# Reading a minibinder's interface with SepF

The target is a Mycoplasmatota protein annotated as the cell division protein SepF, possibly just one domain of it.

Target sequence: MFFKKKKKQNTNYIKSSDKIIIKQLETDEDSVILDLADKLIDGAPLILNFDLLNVDAANKVIAFFSGVVYTLKGNIETINETVFLFANEEAFLDGSLKRFLENL

The site is a largely helical surface, together with the target's N-terminal tail. The binder has 81 residues and three helices.

Starting binder: MLSEEEKLEEIKRSIREEAEKLKEKLEEMGFEVDEEYLEEIVEKLAELAENMIDGLSEDYPKYVFKGFRRAIEYAKKLLEQ

Folding the sequences together gives this model.
């Protein structure tokens, strides 16, 4: 993790692959993007499909999420030309997300 | 007038400057920050910028910076009780 303080013990474990949010984006409205960002920060991996957005909007959103993800020591996986996975460091720890990505 | 390689180097420099500010803010809040990872962030973001759907964009660092700020705001909320 990029920063390592304030980790609370989790009394209710849910594997990362069960928290994945899969969404085809129809808009780049701030309220929608910021809500997804909050969920990503809270540990939900995002698989976002950008094929309905114009290129400028898609690139804006991808850049924004890359800033969020890399601050959290996460990673971005390109699934195809318009589909990207965004996840924080914690989401990768239990191996379930990696196995999910391998079975696509 | 800038070549694509020159545009990429400007983007890296801009991202590095903002990442250093992010590091300073996080350290003021009590977080440990890995300096080697800051350099990795710059390289990963540059690689992503080269592979964006429409190629390299001069506005890319602006939106990355907004992402940095969102993560900082979340970190601030974690410190508030």
């Amino acid at each position: 993790m990029f920063f390592k303080k304030k980790k609370k013990q989790n009394t209710n474990y849910i594997k990362s692959s069960d928290k994945i949010i899969i969404k085809q984006l129809e808009t780049d409205e701030d309220s929608v993007i910021l809500d997804l960002a909050d969920k990503l920060i809270d540990g939900a991996p995002l698989i976002l499909n950008f094929d309905l957005l114009n290129v400028d909007a898609a690139n804006k959103v991808i850049a924004f999420f890359s800033g969020v993800v890399y601050t959290l020591k996460g990673n971005i996986e390109t699934i195809n030309e318009t589909v990207f996975l965004f996840a924080n460091e914690e989401a990768f720890l239990d191996g379930s997300l990696k196995r999910f990505l391998e079975n696509l | 007038m800038l070549s694509e390689e020159e545009k990429l180097e400007e983007i890296k420099r801009s991202i590095r400057e903002e990442a250093e500010k992010l590091k300073e803010k996080l350290e003021e809040m009590g977080f440990e920050v890995d300096e080697e990872y800051l350099e990795e962030i710059v390289e990963k973001l540059a690689e992503l910028a080269e592979n964006m759907i429409d190629g390299l964009s001069e506005d890319y660092p602006k939106y990355v910076f907004k992402g940095f700020r969102r993560a900082i705001e979340y970190a601030k909320k974690l410190l508030e009780q």

All structures and outcomes here are computed, with each design judged at its predicted interface, and none is measured. Each step makes one substitution in the parent, the best binder so far.

## 1. Y to R at position 37

Binder Y37, in helix 2, rests against target F2 and K73 and hydrogen-bonds to the backbone of target Y70. Can arginine stand in?

Predicted binding is greatly reduced. The hydrogen bond survives but the packing disappears, suggesting that the ring matters.

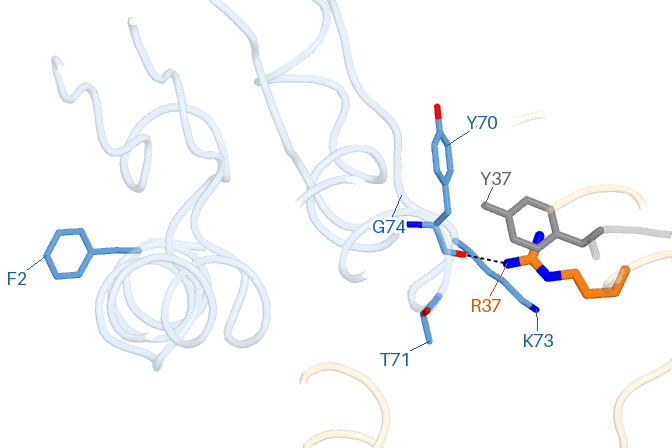
Y to R at position 37 near target F2, Y70 and K73, with the old side chain gray, the new one orange and target residues blue. Each close-up shows one of several predicted models, with close polar atoms joined by dashes; the text goes by what most predictions agree on, which may be fewer bonds.

## 2. K to W at position 44

In helix 2, binder K44 lies against target Y70. What happens with a large ring here?

The substitution is predicted to be strongly deleterious. No reliable pose emerges, so crowding is only a guess.

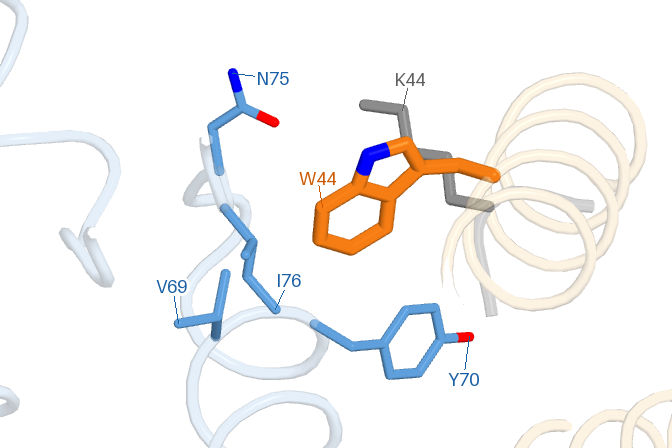
K to W at position 44, with target V69, Y70, N75 and I76.

## 3. G to S at position 67

Binder G67, in helix 3, only grazes target F64, G67 and V68. Is there room for a side chain?

The modelled interaction gets weaker. Serine hydrogen-bonds to the backbone of target K60 and F64, but the binder shifts, losing contacts with target I62 and a hydrogen bond to N59. Glycine probably permits a closer fit.

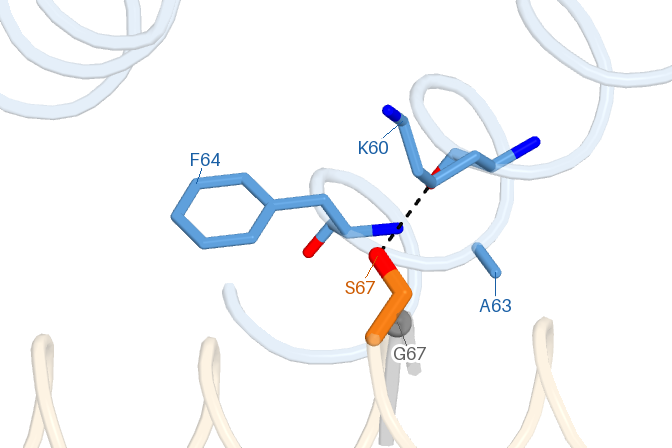
G to S at position 67, with target K60, A63 and F64 and the old binder overlaid on the new pose.

## 4. E to Y at position 32

Binder E32 sits in a loop, brushing target F2. Does tyrosine make a difference?

Predicted binding is essentially unchanged. The ring finds no lasting contact, so this side chain seems to contribute little.

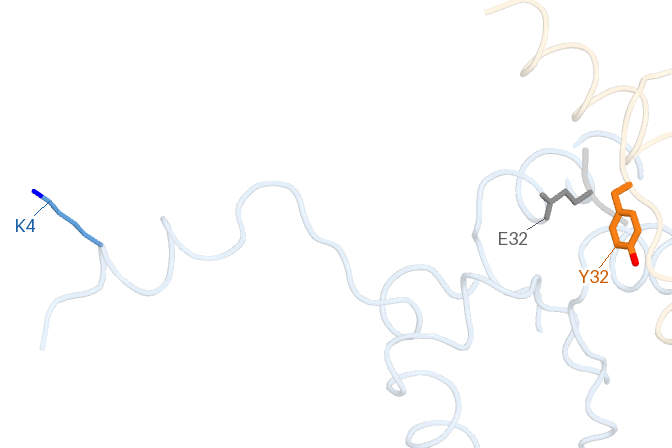
E to Y at position 32, with target K4.

## 5. Y to K at position 37

Binder Y37 still touches target F2, Y70 and K73. How does lysine compare?

It underperforms badly in silico. Lysine makes no stable contact, and packing elsewhere rearranges. Like arginine, it replaces a ring with a positive charge, probably a poor match for target F2 and K73.

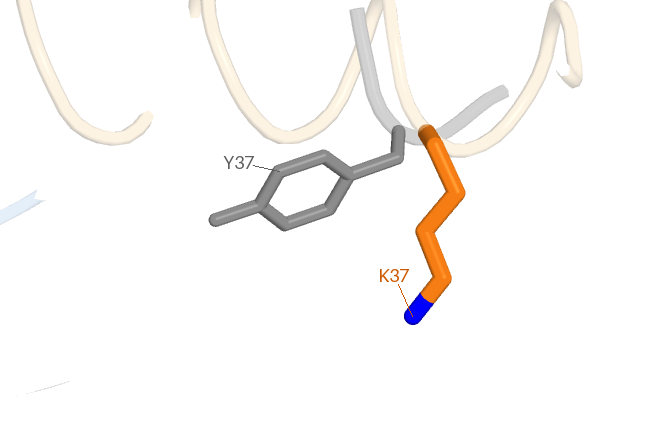
Y to K at position 37, with the old binder overlaid on the new pose and no target residue near enough to draw.

## 6. K to I at position 44

Can a branched hydrocarbon replace binder K44 against target Y70?

Predicted binding is reduced. Isoleucine still touches Y70, so the contacts do not explain the loss. Lysine's flexibility or charge may offer something that both isoleucine and tryptophan lack.

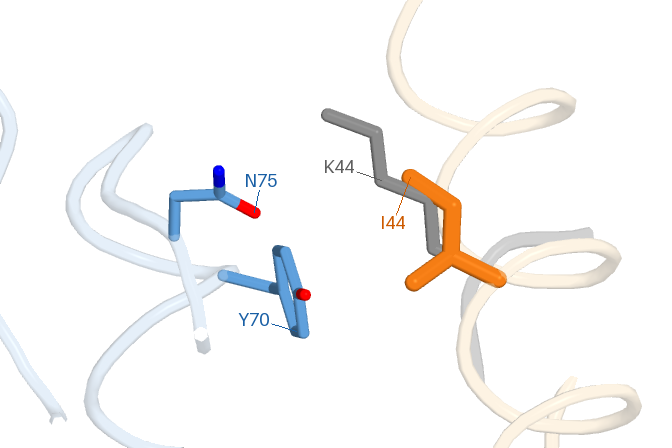
K to I at position 44, with target Y70 and N75.

## 7. V to L at position 64

Binder V64, in helix 3, packs against target A63. What does one more carbon do?

The variant underperforms in silico. Leucine merely skims target A63, F64, S66 and G67, so valine's compact shape appears to fit better.

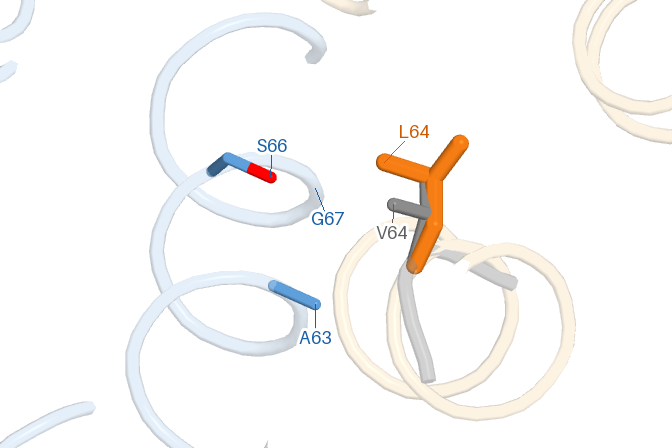
V to L at position 64, with target A63, S66 and G67.

## 8. Y to W at position 74

Binder Y74, late in helix 3, leans on target I41. How does a larger ring fare?

This substitution is predicted to be deleterious. Tryptophan keeps I41 and also reaches target L72, so the contacts leave the loss unexplained.

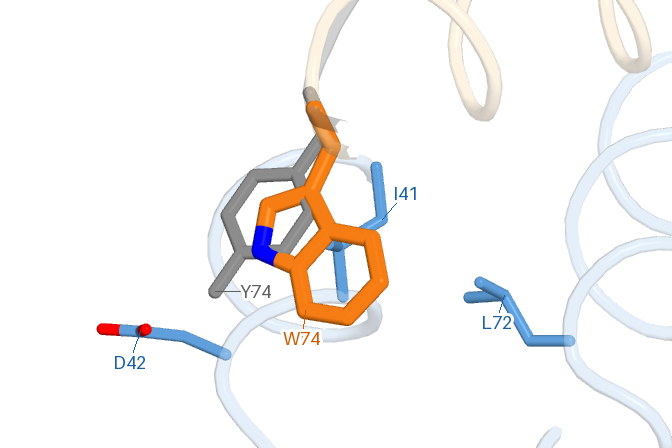
Y to W at position 74, with target I41, D42 and L72.

## 9. Y to D at position 60

Binder Y60, in helix 3, covers target A63. Can aspartate serve here?

The modelled interaction gets much weaker, and no dependable pose is found. A short, charged side chain is presumably a poor cover for a nonpolar spot.

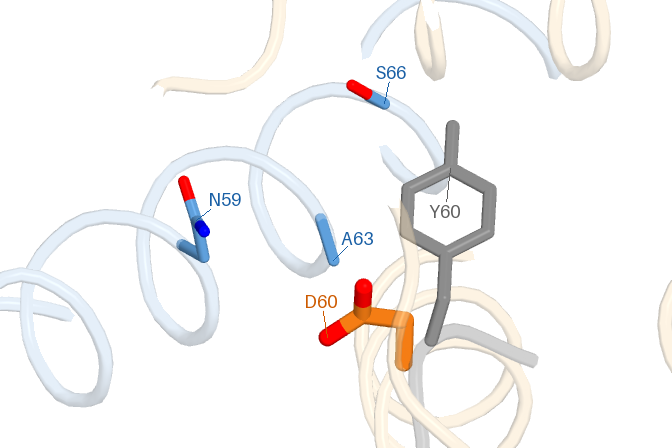
Y to D at position 60, with target N59, A63 and S66.

## 10. G to M at position 30

Binder G30, in a loop, has no consistent contact with the target. What does methionine change?

The substitution is predicted to be neutral. Methionine also fails to settle on the target, suggesting a position outside the interface.

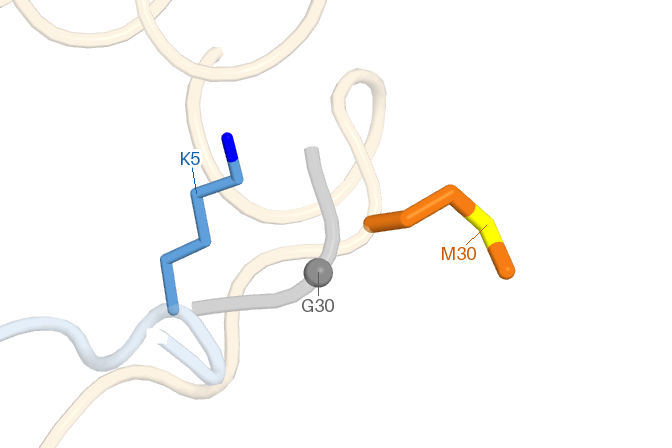
G to M at position 30, with target K5.

## 11. Y to A at position 60

Is a methyl group enough to replace binder Y60 over target A63?

Predicted binding falls sharply. Alanine scarcely reaches A63. With aspartate also faring poorly, the likely common cause is loss of the ring's broad surface.

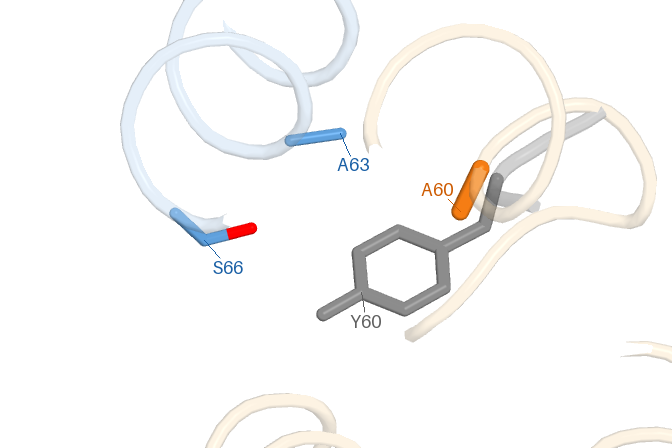
Y to A at position 60, with target A63 and S66.

## 12. R to D at position 70

Binder R70, in helix 3, lies against target L34 and F64 and forms a salt bridge with D38. What follows from reversing its charge?

The design underperforms by a wide margin in silico. Aspartate keeps F64 but loses L34 and puts a negative charge near D38, probably turning attraction into repulsion.

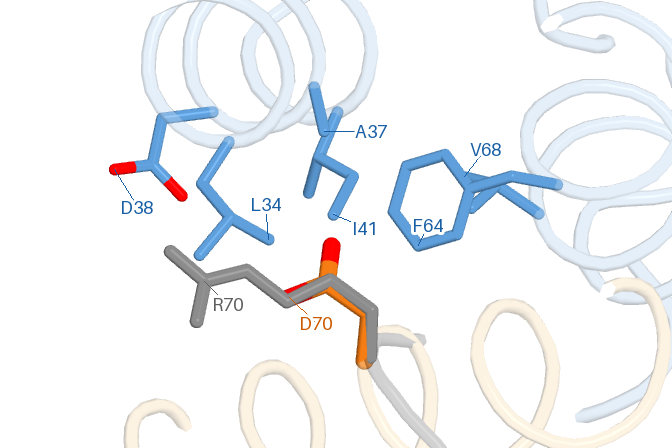
R to D at position 70, with target L34, D38 and F64.

## 13. K to M at position 66

Binder K66, in helix 3, rests on target F64. How does an uncharged chain of similar length compare?

Predicted binding is improved, and this design becomes the parent. Methionine touches the same F64, so the gain may come from removing a charge beside a hydrophobic surface.

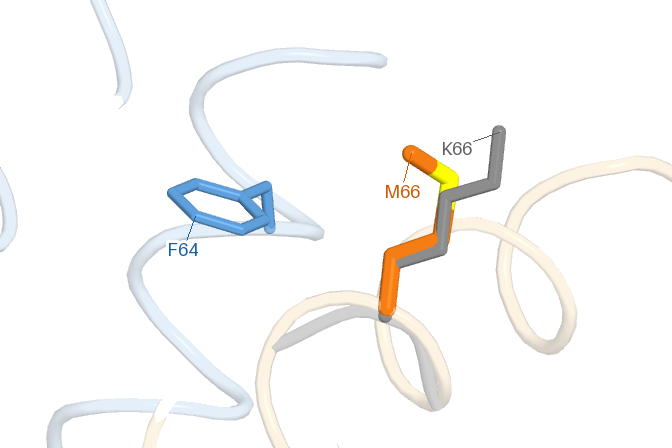
K to M at position 66, with target F64.

## 14. Y to K at position 74

In this parent, binder Y74 touches target I41 and K5 and hydrogen-bonds to K5. Can lysine take over?

The modelled interaction weakens. Lysine keeps I41 and forms a salt bridge with target D42, but loses K5, while binder L22 leaves target T71. Given the tryptophan result, tyrosine's particular shape and hydroxyl may matter.

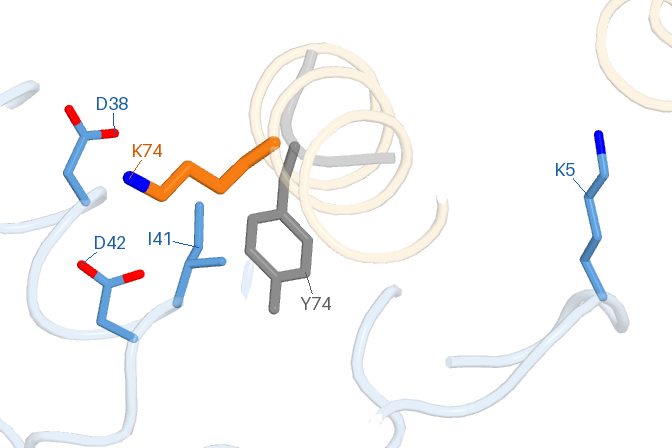
Y to K at position 74, with target K5, I41 and D42.

## 15. F to M at position 68

Binder F68, in helix 3, lies over target G67. Does a flexible chain do the same job?

Methionine is predicted to be deleterious. It still meets G67, but binder L22 and L26 lose their hold on target T71, F2 and F3, despite gains elsewhere. The ring may brace the surrounding packing.

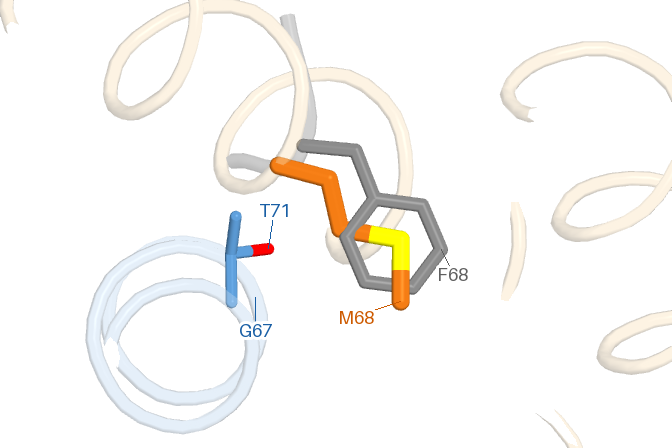
F to M at position 68, with target G67 and T71.

## 16. A to V at position 71

Binder A71, in helix 3, touches target T71. What do two more methyl groups do?

The variant outperforms in silico and becomes the parent, retaining M66. Valine packs against target F3 and V68, plausibly filling a hydrophobic gap. New contacts also join binder D34, I41 and M66 to target K73, T71 and D30, respectively.

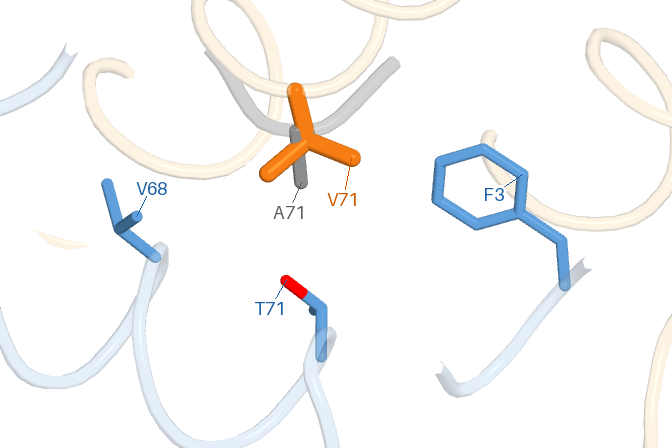
A to V at position 71, with target F3, V68 and T71.

## 17. F to M at position 68

With binder V71 in place, binder F68 touches target G67 and T71. How does methionine fare in this setting?

Predicted binding is greatly reduced. Methionine keeps only G67. Although contacts form elsewhere, binder I41 loses target T71 and binder M66 loses target D30 and I33, again suggesting that the ring supports its neighbors.

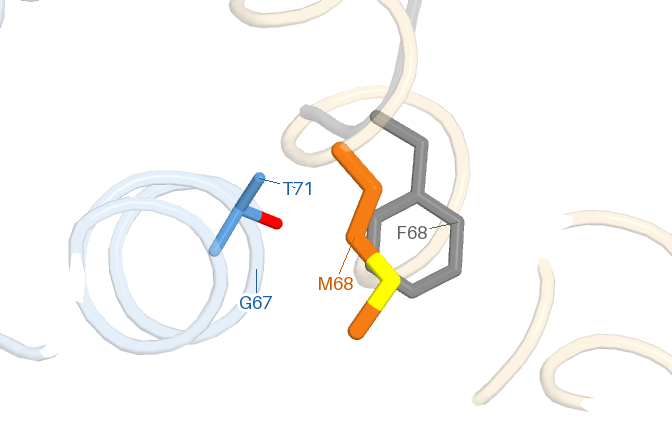
F to M at position 68 in the V71 parent, with target G67 and T71.

## 18. M to Q at position 66

Binder M66 now contacts target D30, I33, L34 and F64. What about polar, uncharged glutamine?

The substitution is predicted to be about neutral, and the parent stays. Glutamine touches only F64, suggesting that shedding lysine's charge matters more than methionine's extra contacts.

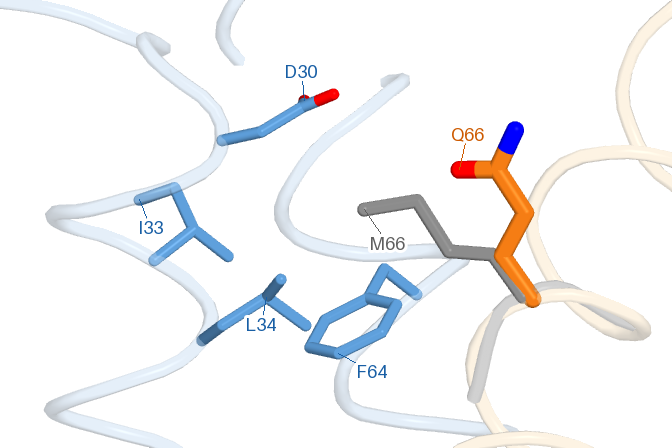
M to Q at position 66, with target D30, I33, L34 and F64.

## What this target wants

The best design carries K to M at position 66 and A to V at position 71. It far outperforms the start in silico, with a confidently predicted interface.

Final binder: MLSEEEKLEEIKRSIREEAEKLKEKLEEMGFEVDEEYLEEIVEKLAELAENMIDGLSEDYPKYVFMGFRRVIEYAKKLLEQ

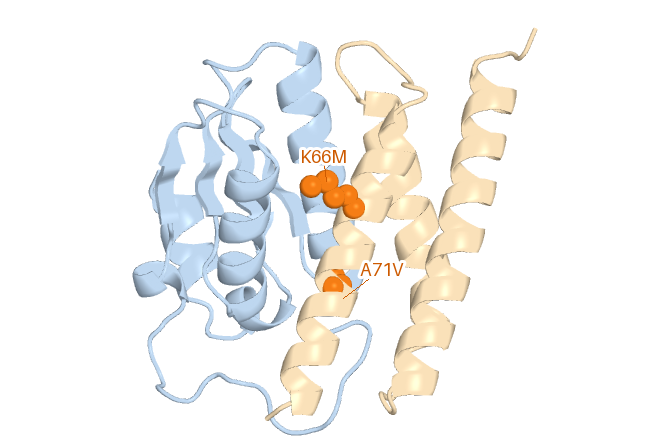
The final complex, with the target pale blue, the binder pale orange and side chains that differ from the start as orange spheres.

The predictions favor aromatic rings at binder positions 37, 60 and 68, against target F2, A63 and G67 respectively, and arginine at binder position 70, paired with target D38. Close packing seems to suit binder G67, V64 and V71, while binder position 66 prefers an uncharged chain beside target F64. Binder K44 and Y74 beat the replacements tried, whereas positions 30 and 32 tolerate theirs.

The same predictions argue against trading those rings for charged, small or flexible side chains, placing an acid near target D38, and adding bulk at binder positions 44, 64, 67 or 74.